The site on this TerB family tellurite resistance protein from Eubacteriales posed a problem of mixed chemistry: aromatic and aliphatic side chains on helices, needing cover from water, lay beside charged groups that are costly to bury unpaired. The binder was a nanobody, numbered here sequentially rather than by an antibody scheme. Every structure and every change in binding came from computational modelling, and none was measured.

Target sequence: MFLNMLTTPEKEAFLAIANAVAKANGFVDEKEQFLLDQYIHEMNMDHVDVSQIRNIPLEDGIAKIESDKSKRIIFLEACALAFSDDIFDEEQKTIINKLRKAFAVSEEHYKEYKQWLLDMNQLYARGYRLIAEE

Starting nanobody: QVQLVESGGGLVQAGGSLRLSCAASGSIFDLTLQGWYRQAPGKQRELVATIADSGSTNYADSVKGRFTISRDNAKNTVYLQMNSLKPEDTAVYYCRHIVQIGFLATDYWGQGTQVTVSS

The predicted pose of the binder on its target:
């Protein structure tokens, strides 16, 4: 949604972070890989070999993020990936909590991001139902 | 609401072939990843093959060169052509549609179709 607002180093940082969230269980399900591929497309990185970027340690990715706006974008998008299925496990929670602390996201703001993500997904689901009306 | 119905399973001798079909009813989504999974008794469900909207395919190593995933968009149907079947291919085969709704991915699963390969 907002990834086109990131700088090139911040896009690379996001991919490192997103890969860490997706691999939290040591295995990336096809649903998470599908979302990662859509993020790569949104950022115009289809032609880039992202395998080396995915190997960047989480803490090094976090350090590349320059602005508070970019931190909020990356946090929101990382949460969306972590919530992509109904199972939000302990290892994904650990990574999201590291990001909360690194980006100084309060518990109240975290709740607002989560609620906003749920509301947006409900609106998209309604839109798809309207288009599919038969 | 998307409903997925698998067909084409059955009993076949080793070395034989089967073609599985997964017909989708309901809404059509533009951004999808479609796939086949299988689960043998006492084992975890595993990926067999995927096909993306671009037409790009991916296969498990155990089926490469033997299985082919394809799609007929006019029929809203995904196929798995299974050649040179082996007893270890015996499993319930499930089709899965992964669709993007907003920023989330939603998945739909079929009911499964039994494939049994006798020696």
């Amino acid at each position: 949604m907002f990834l086109n607002m990131l700088t090139t180093p911040e896009k690379e940082a996001f991919l490192a972070i997103a890969n860490a969230v997706a691999k939290a269980n040591g295995f990336v399900d096809e649903k998470e890989q599908f979302l990662l591929d859509q993020y790569i497309h949104e950022m115009n990185m289809d032609h880039v070999d992202v395998s080396q970027i995915r190997n960047i340690p989480l803490e090094d990715g976090i350090a590349k993020i320059e602005s508070d706006k970019s931190k909020r974008i990356i946090f929101l998008e990382a949460c969306a990936l972590a919530f992509s299925d109904d199972i939000f496990d302990e290892e994904q929670k650990t990574i999201i909590n590291k990001l909360r602390k690194a980006f100084a996201v309060s518990e109240e703001h975290y709740k607002e991001y989560k609620q906003w993500l749920l509301d947006m997904n409900q609106l998209y689901a309604r839109g798809y139902r309207l288009i599919a009306e038969e | 609401q998307v409903q997925l119905v698998e067909s084409g399973g059955g009993l076949v001798q080793a070395g034989g072939s089967l073609r599985l079909s997964c017909a989708a009813s309901g809404s059509i989504f533009d951004l999808t990843l479609q796939g086949w999974y299988r689960q043998a008794p006492g084992k975890q469900r595993e990926l067999v093959a995927t096909i993306a909207d671009s037409g790009s395919t991916n296969y498990a190593d155990s089926v490469k060169g033997r299985f082919t995933i394809s799609r007929d968009n006019a029929k809203n149907t995904v196929y798995l052509q299974m050649n040179s079947l082996k007893p270890e291919d015996t499993a319930v085969y499930y089709c899965r549609h992964i669709v993007q709704i907003g920023f989330l991915a939603t998945d739909y699963w079929g009911q499964g179709t039994q494939v049994t390969v006798s020696s």

The first trial, p.Ile98Leu/p.Phe103Leu/p.Leu104Gly, altered the nanobody's CDR3. Ile98 had rested against target Glu30, Lys31 and Phe34, Phe103 against target Ala80, Leu117, Met120 and Asn121, and Leu104 against target Ser84 and Asn121. The result was a large predicted loss, with no reliable pose. Stripping away nonpolar surface and loosening the loop with glycine may both have contributed.

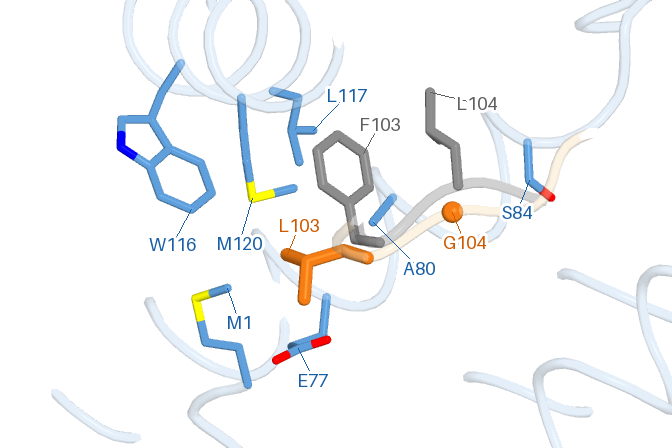
p.Phe103Leu/p.Leu104Gly near target Ala80, Ser84 and Leu117, with old side chains gray, new ones orange and target residues blue. The close-ups each come from a single predicted structure, whose polar contacts are dashed; the text follows the consensus of the predictions, so the two can differ.

In CDR1, p.Leu33Ile reshaped a side chain lying on target Phe34. It was predicted to be beneficial and gave the new working design. Ile33 kept that contact, while the binder's Phe103 traded target Ala80 and Met120 for Phe2, Glu77 and Trp116. The local contacts did not explain the gain.

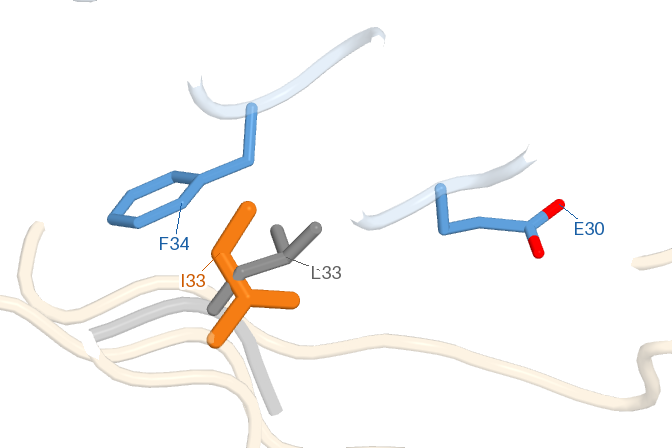
p.Leu33Ile beside target Glu30 and Phe34.

Next door, p.Thr32Val replaced a threonine that only grazed target Phe34. The variant was predicted to bind worse and was dropped. Val32 packed on the ring, but the binder's Ile33 and Ile98 lost it, so one contact may have come at the expense of others.

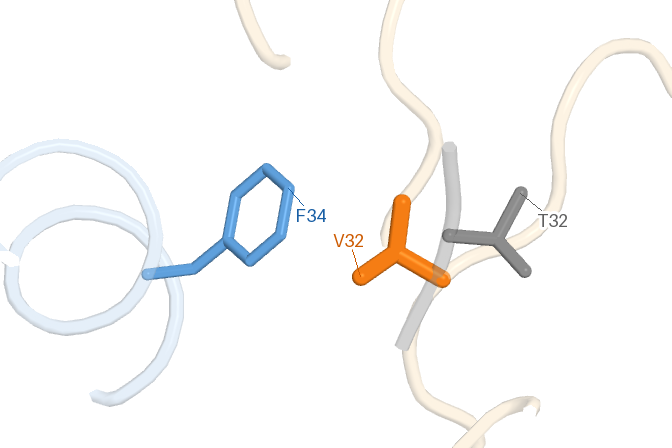
p.Thr32Val beside target Phe34.

That replacement returned in p.Thr32Val/p.Leu104Lys/p.Ala105Leu. In CDR3, Leu104 had touched target Ala80 and Asn121, while Ala105 had touched target Lys31 and Leu35 and hydrogen-bonded through its backbone to Ser84. A predicted gain carried all three into the working design. Lys104 formed a salt bridge with target Asp86, and Leu105 extended to target Phe34, which Val32 also met. Since Val32 alone had been unfavorable, the CDR3 pair probably supplied the benefit, through charge pairing, fuller packing or both.

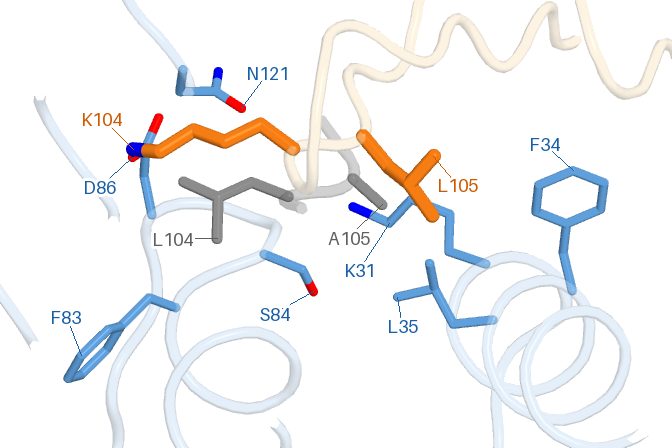
p.Leu104Lys/p.Ala105Leu among target Lys31, Phe34, Leu35 and Asp86.

Then came p.Phe29Tyr/p.Ile98Leu/p.Lys104Arg. Phe29 in CDR1 had lain on target Tyr128, Ile131 and Ala132, Ile98 on target Lys31, and Lys104 had paired with target Asp86. Conservative as they looked, these replacements were predicted to be strongly deleterious, and no dependable pose emerged. Leu98, shared with the first trial, was a suspect but was never tested alone.

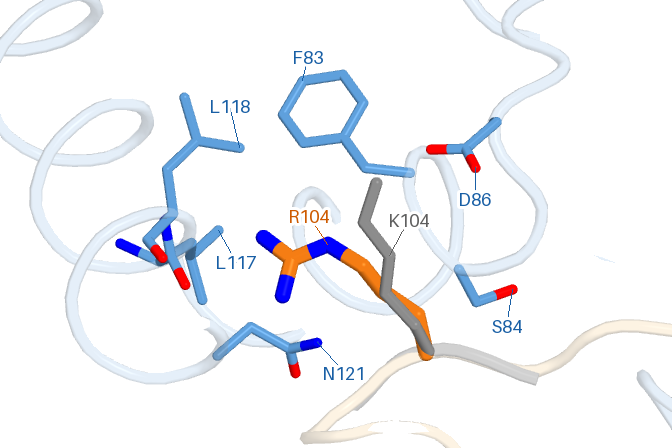
p.Lys104Arg laid onto the earlier pose, near target Asp86 and Asn121.

The trial p.Phe29Tyr/p.Asp30Asn/p.Val99Gln revisited the same phenylalanine, along with Asp30, hydrogen-bonded to target Tyr128, and Val99 in CDR3, which had no stable partner. This combination was predicted to bind better and became the working design. Tyr29 retained target Tyr128 and Ala132 and added a hydrogen bond to Glu134, Asn30 preserved its predecessor's bond, and Gln99 remained unengaged. The new hydroxyl was a plausible cause, as was removing a negative charge near that glutamate.

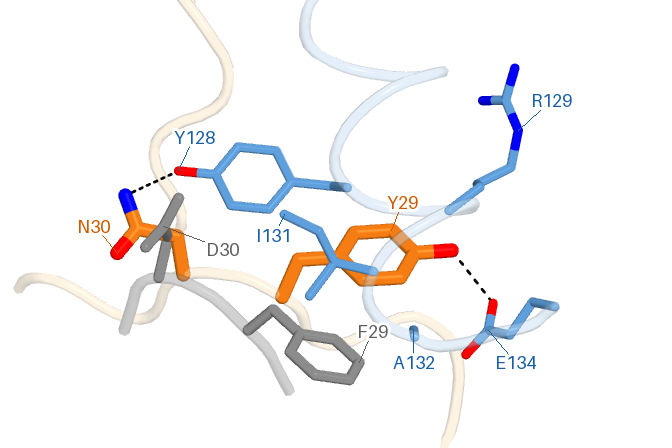
p.Phe29Tyr/p.Asp30Asn near target Tyr128, Ala132 and Glu134.

In p.Tyr29Asn/p.Gly102Gln/p.Phe103Leu, the replaced residues were that tyrosine, a CDR3 glycine skimming target Asn121 and Tyr124, and Phe103, now nestled among target Ala80, Phe83, Ser84, Leu117, Met120 and Asn121. A large predicted loss followed. Asn29 scarcely reached target Tyr128, and Leu103 packed only on target Met1 and Met120. Gln102 met target Met120 and Tyr124, apparently too little to offset the missing rings.

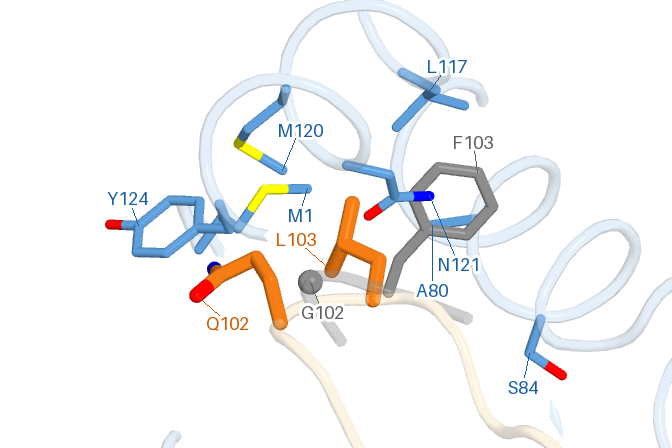
p.Gly102Gln/p.Phe103Leu near target Leu117, Met120 and Tyr124.

In CDR2, p.Ala52Thr changed a residue with no lasting target contact. It was predicted to be neutral and was not kept. Thr52 likewise found no partner, which probably explained the indifference.

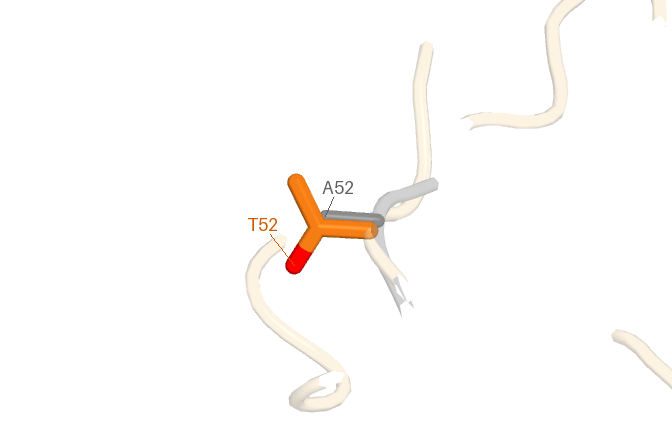
p.Ala52Thr, with no target residue near enough to draw.

With p.Tyr29Lys, a flexible cation replaced the ring that lay on target Tyr128 and Ala132 and bonded to Glu134. The variant was predicted to bind far worse and had no trustworthy pose. Lysine might have paired with the glutamate, but charge seemingly could not substitute for a broad aromatic face.

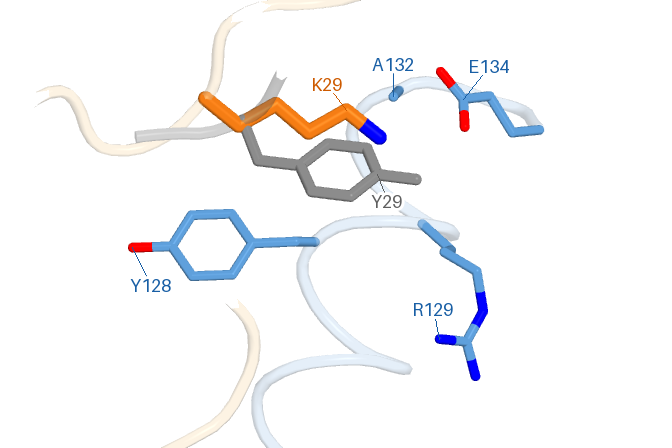
p.Tyr29Lys laid onto the earlier pose, near target Tyr128 and Glu134.

The replacement p.Ile98Val shortened a side chain touching target Lys31. Predicted binding was essentially unchanged, and Ile98 stayed. Val98 held the same contact, suggesting that the extra carbon was dispensable. Valine also shares isoleucine's β-branching, which leucine lacks.

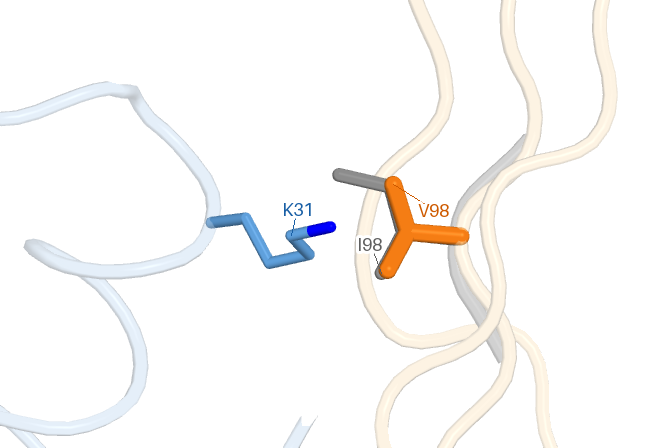
p.Ile98Val beside target Lys31.

The trial p.Gln100Arg/p.Ile101Pro/p.Gly102Leu rewrote the middle of CDR3. Gln100 had hydrogen-bonded to target Gln38, and Ile101 had covered target Tyr124, Ala125 and Tyr128, its backbone bonding to Asn121, which Gly102 brushed. The set was predicted to be strongly deleterious. The pose shifted: Arg100 paired with target Glu42 and Leu102 met target Met120 and Tyr124, but Pro101 held only target Tyr128, and Tyr29 lost target Ala132 and Glu134. Proline, rigid and without an amide hydrogen, may have distorted the loop.

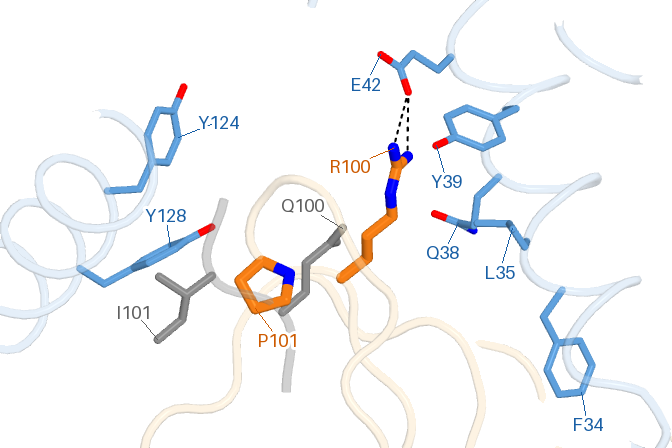
p.Gln100Arg/p.Ile101Pro near target Gln38, Glu42 and Tyr128.

Ile101 and Gly102 changed again in p.Ile101Tyr/p.Gly102Gln/p.Leu105His, together with the leucine covering target Lys31, Phe34 and Leu35. The predicted loss was large, and the model settled on no convincing pose. Crowding at 101 or 102, or a polar ring on the nonpolar patch, could have been responsible.

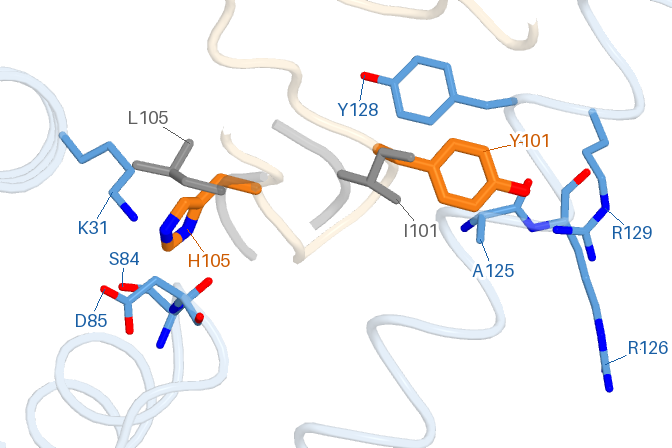
p.Ile101Tyr/p.Leu105His laid onto the earlier pose, near target Lys31, Ala125 and Tyr128.

In p.Ser27Ala/p.Leu105Ile/p.Asp107Ser, that leucine changed alongside Ser27 in CDR1, at the fringe of target Glu134, and Asp107 in CDR3, salt-bridged to target Lys31. The combination was predicted to be neutral and was set aside. Ala27 made no persistent contact and Ser107 gave up the bridge, while Ile105 preserved leucine's contacts and also packed on target Ser84. Either the bridge mattered little or gains nearby compensated.

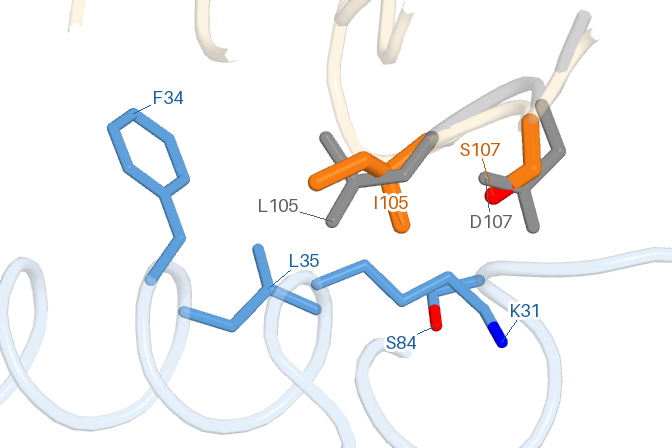
p.Leu105Ile/p.Asp107Ser near target Lys31, Phe34, Leu35 and Ser84.

The replacement p.Val32Ile enlarged a side chain resting on target Phe34. It brought a predicted loss, so Val32 stayed. Ile32 still touched the ring, but the binder's Leu105 no longer did. Crowding was possible, although that contact had also vanished in neutral trials.

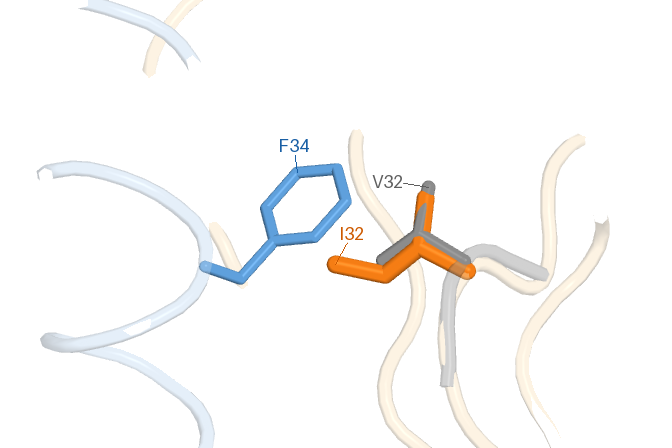
p.Val32Ile beside target Phe34.

In CDR2, p.Asn58Lys replaced an asparagine that had no regular partner. It was predicted to bind about equally well and was not adopted. Lys58 only brushed target Glu30, probably too loosely for the opposite charges to help.

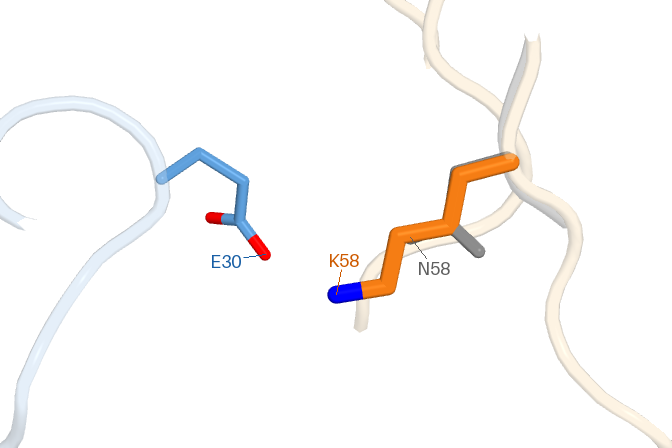
p.Asn58Lys near target Glu30.

The best design was therefore the one from the sixth trial, carrying p.Phe29Tyr/p.Asp30Asn/p.Thr32Val/p.Leu33Ile/p.Val99Gln/p.Leu104Lys/p.Ala105Leu. It was predicted to bind far better than the starting nanobody, with a confidently modelled interface.

Final nanobody: QVQLVESGGGLVQAGGSLRLSCAASGSIYNLVIQGWYRQAPGKQRELVATIADSGSTNYADSVKGRFTISRDNAKNTVYLQMNSLKPEDTAVYYCRHIQQIGFKLTDYWGQGTQVTVSS

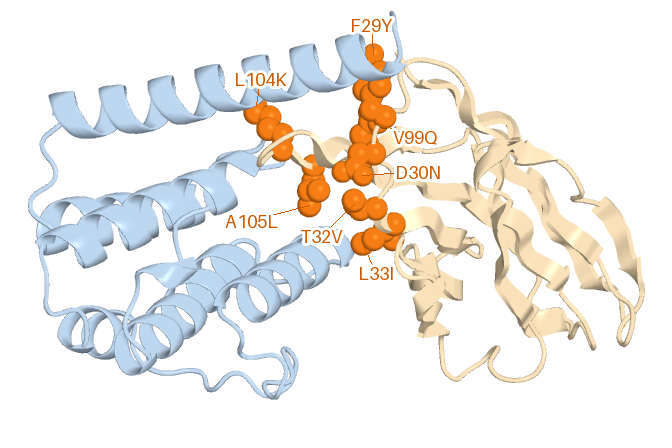
The final complex, with the target pale blue, the binder pale orange and side chains differing from the start as orange spheres.

Overall, the predictions favored an aromatic residue at binder position 29 against target Tyr128, with tyrosine also reaching Glu134. In CDR3 they favored isoleucine at 101 over target Tyr124 and Ala125, glycine at 102, and phenylalanine at 103 among target Ala80, Phe83, Leu117 and Met120, though these three were only changed in combinations. Around target Lys31, Phe34 and Leu35, they favored aliphatic side chains: isoleucine at 33, isoleucine or valine at 98, leucine or isoleucine at 105, and nothing larger than valine at 32. Lys104 paired with target Asp86, while the binder's Tyr37 and Arg96, never varied, engaged target Glu30. The CDR2 replacements offered no predicted benefit. The clearest thing to avoid was losing the ring at 29; leucine at 98 or 103 and bulk at 101 or 102 also appeared only in variants predicted to bind far worse.